Designing a Minibinder for an Archaeal Gelsolin-like Protein

The target is a gelsolin-like domain-containing protein from Archaea. Its binding site is a largely helical surface bordered by strands and loops.

Target sequence, possibly one domain of the protein: MDKFSKEVNNLQGIILRNGQKVTVEEKNANELFSEGQCAVFVDNTKKEIFLWKGKKSHARDRFSAAHLAENLDKREFGGAGRIIQDAKRIKKTIASSEIEDIPQGILRSSGI

Starting minibinder, 79 residues: SEEELEEAFQKLIEVARFFVERGEKKVSREQLIKAFAKKLSGFSKKKQKQFAKSLWRLILDGDSDEVDPAALLKELEEN

Folding the sequences together gives this model.
Amino acid sequence: MDKFSKEVNNLQGIILRNGQKVTVEEKNANELFSEGQCAVFVDNTKKEIFLWKGKKSHARDRFSAAHLAENLDKREFGGAGRIIQDAKRIKKTIASSEIEDIPQGILRSSGI
Amino acid sequence: SEEELEEAFQKLIEVARFFVERGEKKVSREQLIKAFAKKLSGFSKKKQKQFAKSLWRLILDGDSDEVDPAALLKELEEN
Repeated sequence: MDKFSKEVNNLQGIILRNGQKVTVEEKNANELFSEGQCAVFVDNTKKEIFLWKGKKSHARDRFSAAHLAENLDKREFGGAGRIIQDAKRIKKTIASSEIEDIPQGILRSSGI
Repeated sequence: SEEELEEAFQKLIEVARFFVERGEKKVSREQLIKAFAKKLSGFSKKKQKQFAKSLWRLILDGDSDEVDPAALLKELEEN
């Protein structure tokens, strides 16, 4: 397998919309950064968590996304991670990354 | 758990309503966090801290240290 033809950095993510967990796999940028939803992305290598809170998102989803981000930092990084909310930085990082779903076991452990 | 998260969210609604019913037009982020933590007394101290951090993260987007409880309540009750 030729590893050199592919980026190794992966982000894991989940979308929170209308009280539901929605997968990020095979979604384009418009679907990931809809203003009507929230999303959380994790870079396990850099210990960075990206918290997207769409300007039209429901407060329940914003609370759930914030809670997930804080719990992921605690459980996965011992609280040593960085939670990043800057929209431009989030979009730039995602554009240069491969995105897969956060494993279900991790989501359950984080109270989601 | 999802159940605990929903319970905490309902307590947040109760806190916002409490300030509205008292006629408060502005509350500090600190006042809001403290009242929320008090409503969470049925949770462990660890859980109280977690939910308080989640609330802080939720309200951090504003430029002001003060929150309008009526505006917050309206947001929390929207579907």

Initially, the binder's first three helices gather around target Phe63, with salt bridges to target Lys21, Lys53, Arg60 and Glu70. All structures and outcomes here are computational predictions, not measurements. Substitutions are always in the binder, and each mutant is compared with the reference, the best design so far.

1. Asp61Lys/Glu75Tyr replaces a loop aspartate paired with target Lys53 and a helix 4 glutamate that grazes target Ala59. This mutant is flagged as probably far looser than the reference. Tyr75 rests against target Arg62, but the salt bridge is gone. Facing one lysine with another is a likely cause, although the substitutions are not tested separately.

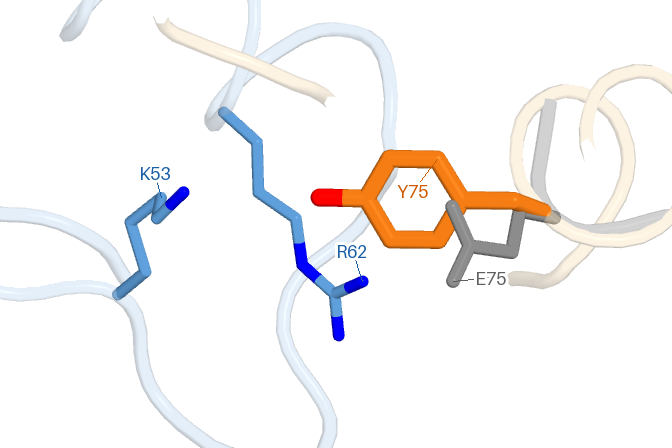
Glu75Tyr is shown near target Lys53 and Arg62, with the old binder overlaid on the new pose, the old side chain gray, the new one orange and target residues blue. Only one of the repeated predictions is pictured each time, with dashes for its possible hydrogen bonds; the discussion ignores those that don't recur across predictions.

2. Ser54Val/Arg57Tyr alters helix 3. Ser54 touches target Phe63 and hydrogen-bonds to target His67, while Arg57 contacts target Leu51, Lys53, Ala66 and Ile83 and pairs with target Glu70. Introducing both is predicted to raise binding, and this mutant becomes the reference. Val54 lies against target Phe63, Ala66, His67 and Glu70. Tyr57 meets target Ile83 and makes backbone hydrogen bonds with target Lys53 and Gln85. Broader packing may outweigh the lost salt bridge.

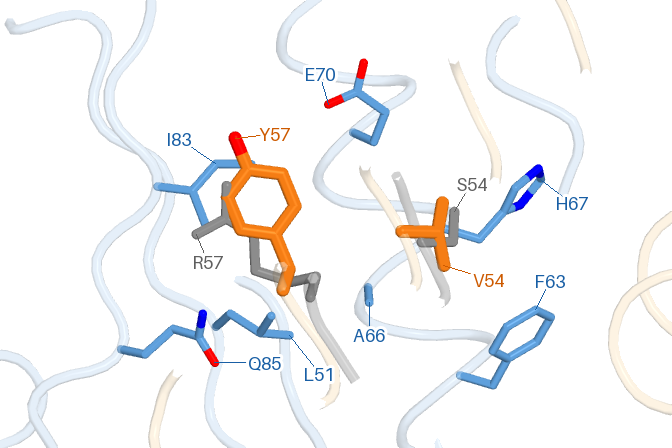
Ser54Val/Arg57Tyr is shown with target Leu51, Phe63, Ala66, His67, Glu70, Ile83 and Gln85.

3. Ala8Leu enlarges a helix 1 residue that touches target Phe63. Predicted binding goes down sharply. Leu8 still reaches the ring, but binder Phe36 and Phe51 lose it, suggesting that the larger side chain crowds out its neighbors.

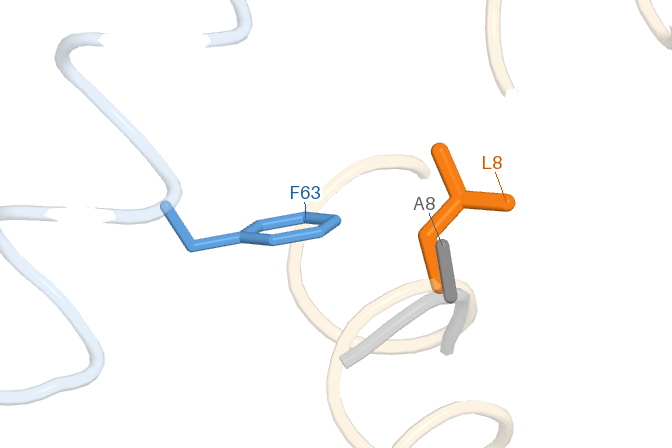
Ala8Leu appears beside target Phe63.

4. Phe9Trp/Glu75Tyr changes a helix 1 ring lying against target Ala59, Arg60 and Phe63, and a glutamate now paired with target Arg62. The mutant is probably indistinguishable from the reference in modelled binding and is not kept. Trp9 retains the same partners, and Tyr75 hydrogen-bonds to target Arg62. A larger ring seems acceptable at position 9, and the apparent tolerance of Tyr75 further implicates Asp61Lys in mutant 1.

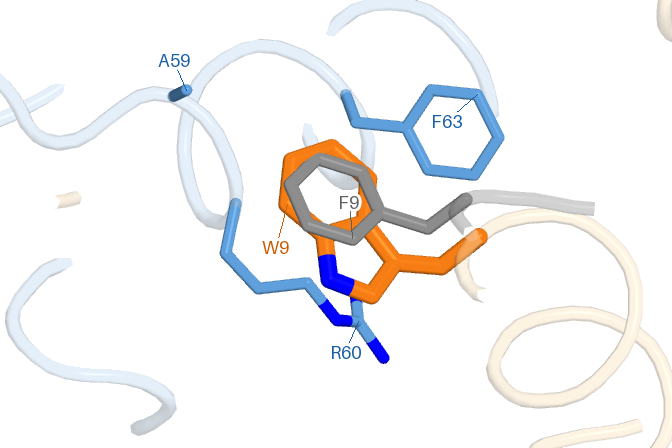
Phe9Trp is drawn with target Ala59, Arg60 and Phe63.

5. Leu5Val/Val54Ser shortens a helix 1 leucine touching target Phe63, Ser64 and His67, and reverts the valine that spans target Phe63 to Glu70. Introducing the pair is expected to lower binding. Val5 keeps its partners, while Ser54 gains hydrogen bonds but loses target Ala66. Nonpolar packing may serve better at position 54, though Leu5Val could share the cost.

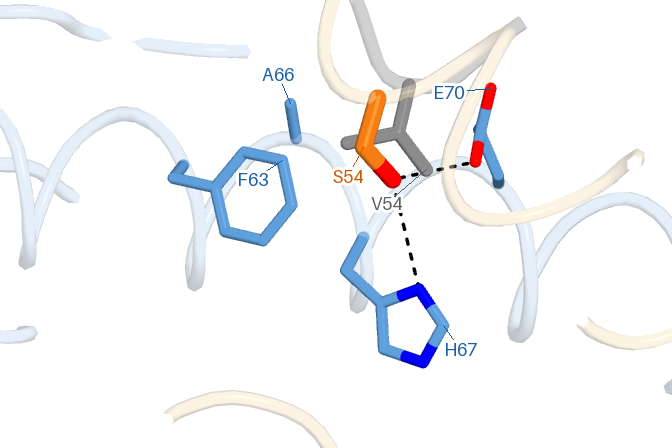
Val54Ser is shown with target Phe63, Ala66, His67 and Glu70.

6. Gln50Ala/Phe51Pro replaces a helix 3 glutamine hydrogen-bonded to target Asn71 and a ring contacting target Phe63 and His67. Computed binding falls steeply. Those interactions vanish, and binder Val54 also loses target Phe63 and His67. Proline, which lacks a backbone NH, may distort the helix as well.

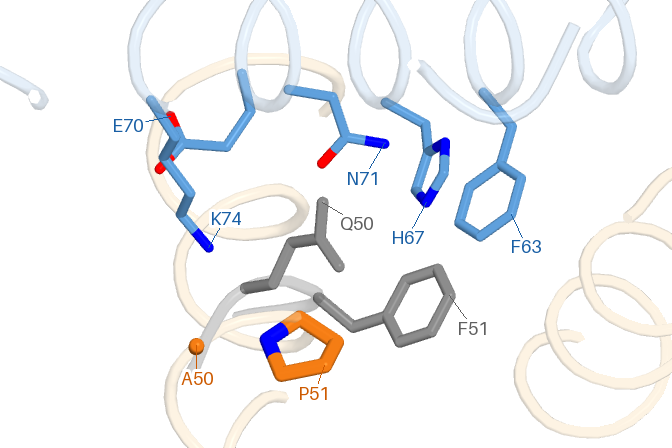
Gln50Ala/Phe51Pro appears with target Phe63, His67, Glu70, Asn71 and Lys74.

7. Phe9Ile puts a branched aliphatic group in place of the ring beside target Ala59, Arg60 and Phe63. The prediction flags a far looser complex. Ile9 misses target Ala59, and binder Val54 loses target Glu70. Isoleucine probably lacks the reach and flat face that this patch favors.

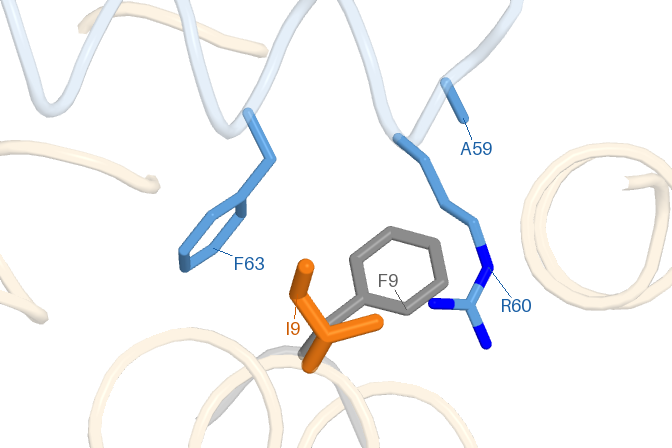
Phe9Ile is drawn with target Ala59, Arg60 and Phe63.

8. Phe9His exchanges the same phenylalanine for a smaller, more polar ring. Introducing it is predicted to lower binding greatly. His9 only brushes target Ala59, so aromatic character without enough nonpolar surface seems insufficient.

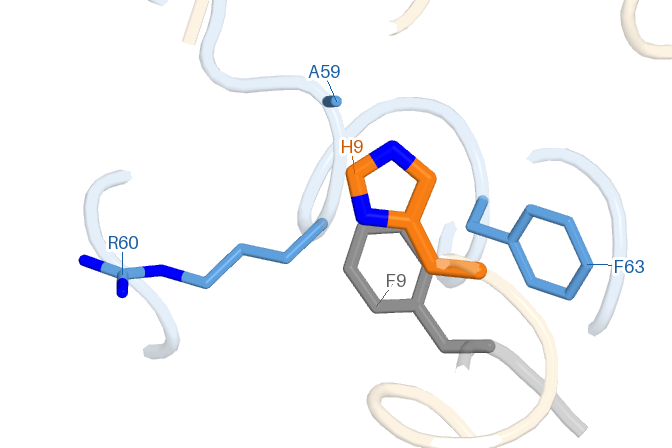
Phe9His is shown with target Ala59, Arg60 and Phe63.

9. Glu75Gln neutralizes the salt-bridge partner of target Arg62. Predicted binding stays about level, and the reference stands. Gln75 makes only glancing contact with target Ala59 and Arg62. The bridge apparently contributes little, perhaps because water competes for both charges.

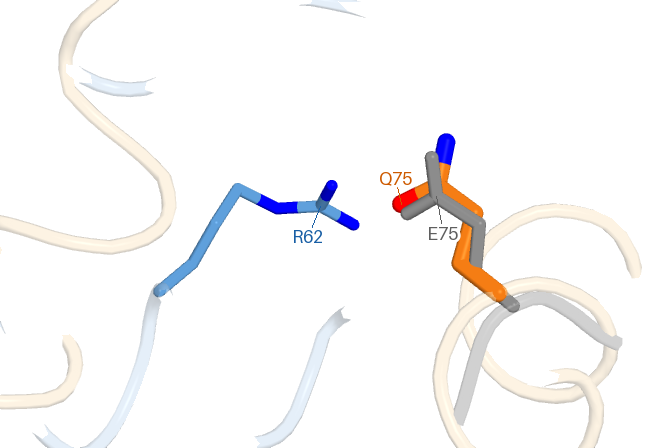
Glu75Gln appears near target Arg62.

10. Phe51Ile removes the helix 3 ring that rests on target Phe63 and His67. The modelled complex is probably much looser than the reference. Ile51 merely grazes target His67. This suggests that losing the ring is costly even without a proline in the helix.

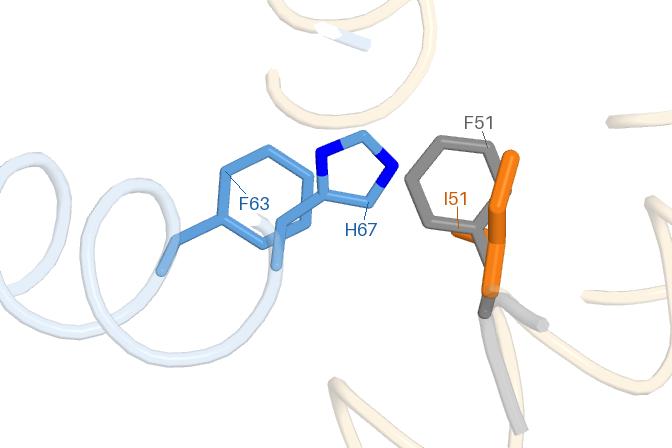
Phe51Ile is drawn with target Phe63 and His67.

11. Phe36Val shrinks the helix 2 residue that reaches target Phe63. Introducing it is expected to weaken binding severely. Val36 has no stable target contact, and binder Leu12 also loses target Phe63. Binder Leu55 now touches that ring, but apparently cannot make up for the lost packing.

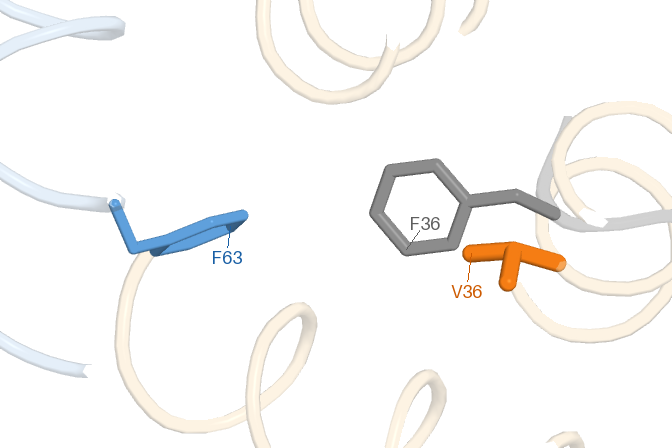
Phe36Val is shown with target Phe63.

12. Glu2Gln neutralizes a helix 1 residue that now scarcely reaches target Lys21. Computed binding stays put, and the substitution is not kept. Gln2 has no lasting target contact, so the charge seems dispensable. Binder Val54 again loses target Glu70, making that loss an unlikely explanation for mutant 7.

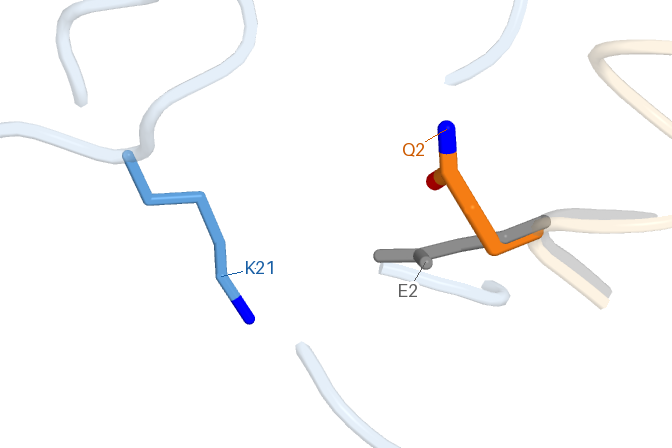
Glu2Gln appears with target Lys21.

13. Leu60Asn changes a loop residue that lightly touches target Gln85. The prediction flags this mutant as probably tighter, and it becomes the reference. Asn60 hydrogen-bonds to that glutamine, so an amide likely suits this polar edge better than a hydrocarbon.

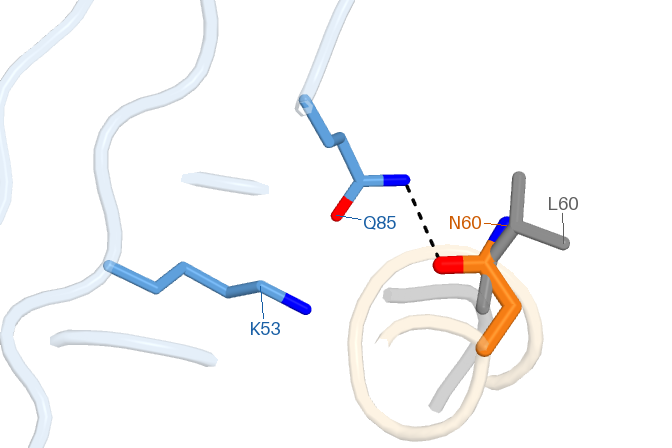
Leu60Asn is drawn with target Lys53 and Gln85.

14. Leu5Thr/Phe9Tyr adds two hydroxyls to helix 1, where Leu5 touches target Phe63, Ser64 and His67, and Phe9 touches target Ala59, Arg60 and Phe63. Introducing them is predicted to leave binding about the same, and the reference stands. Thr5 loses target Ser64 but hydrogen-bonds to target His67. Tyr9 keeps the ring's contacts and hydrogen-bonds to the backbone of target Arg60. The new bonds may offset reduced packing.

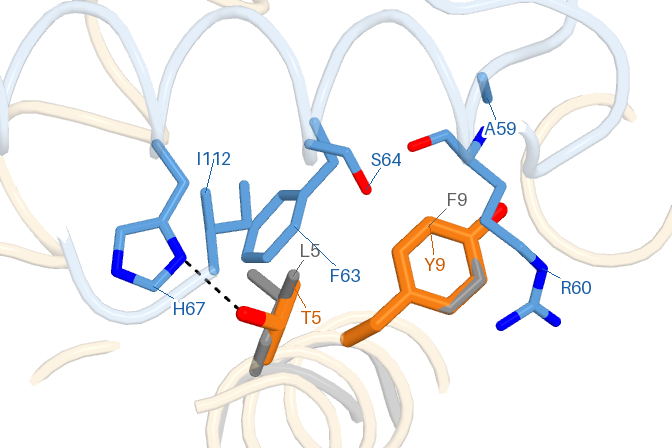
Leu5Thr/Phe9Tyr is shown with target Ala59, Arg60, Phe63, Ser64, His67 and Ile112.

15. Leu58Lys/Asn79Asp replaces a helix 3 leucine lying against target Arg62 and Phe63, and a terminal asparagine that skims target His58 and Arg60. Predicted binding drops sharply. Asp79 gains hydrogen bonds to the backbone of target Ala59 and Arg60, but Lys58 brings positive charge close to target Arg62. Repulsion and partial burial of that charge probably outweigh the gains, although neither substitution is isolated.

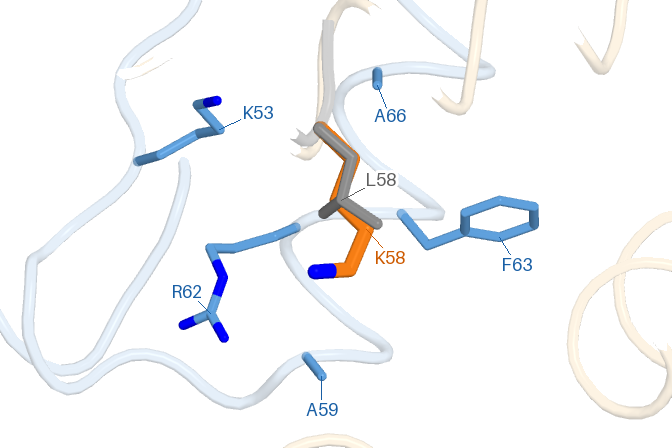
Leu58Lys appears with target Lys53, Ala59, Arg62, Phe63 and Ala66.

16. Phe9Tyr/Gln50Ser changes the ring against target Ala59, Arg60 and Phe63, and the glutamine bonded to target Asn71. The modelled complex is probably tighter, and this mutant becomes the reference. Tyr9 contacts target Arg60 and Phe63, while Ser50 hydrogen-bonds to target Glu70 and Lys74. Binder Lys46 no longer lies near the like charge of target Lys74, though binder Lys53 loses a salt bridge to target Glu70. The rearranged polar contacts may explain the gain, but neither substitution can be credited alone.

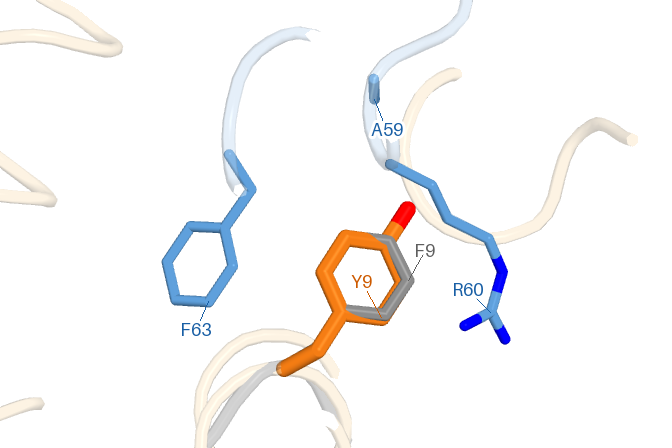
Phe9Tyr is drawn with target Ala59, Arg60 and Phe63.

The best design is mutant 16, which carries Phe9Tyr/Gln50Ser/Ser54Val/Arg57Tyr/Leu60Asn. Its interface is modelled with confidence, and it is predicted to bind far better than the starting design.

Final sequence: SEEELEEAYQKLIEVARFFVERGEKKVSREQLIKAFAKKLSGFSKKKQKSFAKVLWYLINDGDSDEVDPAALLKELEEN

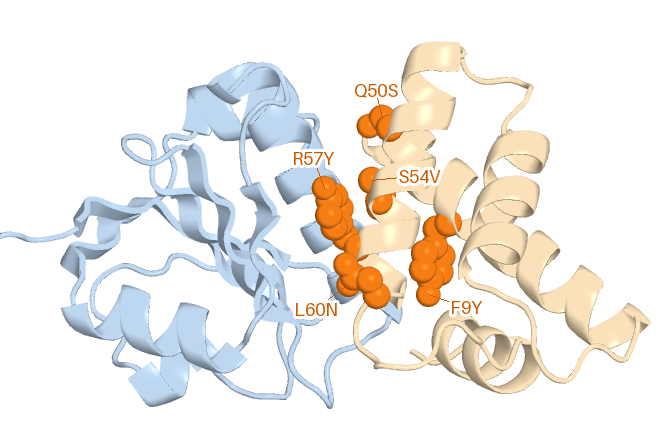
The final complex is shown with the target pale blue, the binder pale orange and the side chains that differ from the start as orange spheres.

The predictions favor a closely fitted nonpolar pocket around target Phe63. The binder builds it from phenylalanines at 36 and 51, a large aromatic ring at 9, a small alanine at 8, valine at 54 and leucines at 5, 12 and 58. Around this pocket, the favored design offers matched polar partners: Ser50 for target Glu70 and Lys74, Asn60 for target Gln85, and Asp61 for target Lys53, with Tyr57 resting on target Ile83. The charges at binder positions 2 and 75 appear optional. The predictions argue against extra bulk at 8, isoleucine or histidine at 9, and loss of the rings at 36 or 51. Less directly, they also disfavor positive charge at 58 or 61, which face target Arg62 and Lys53.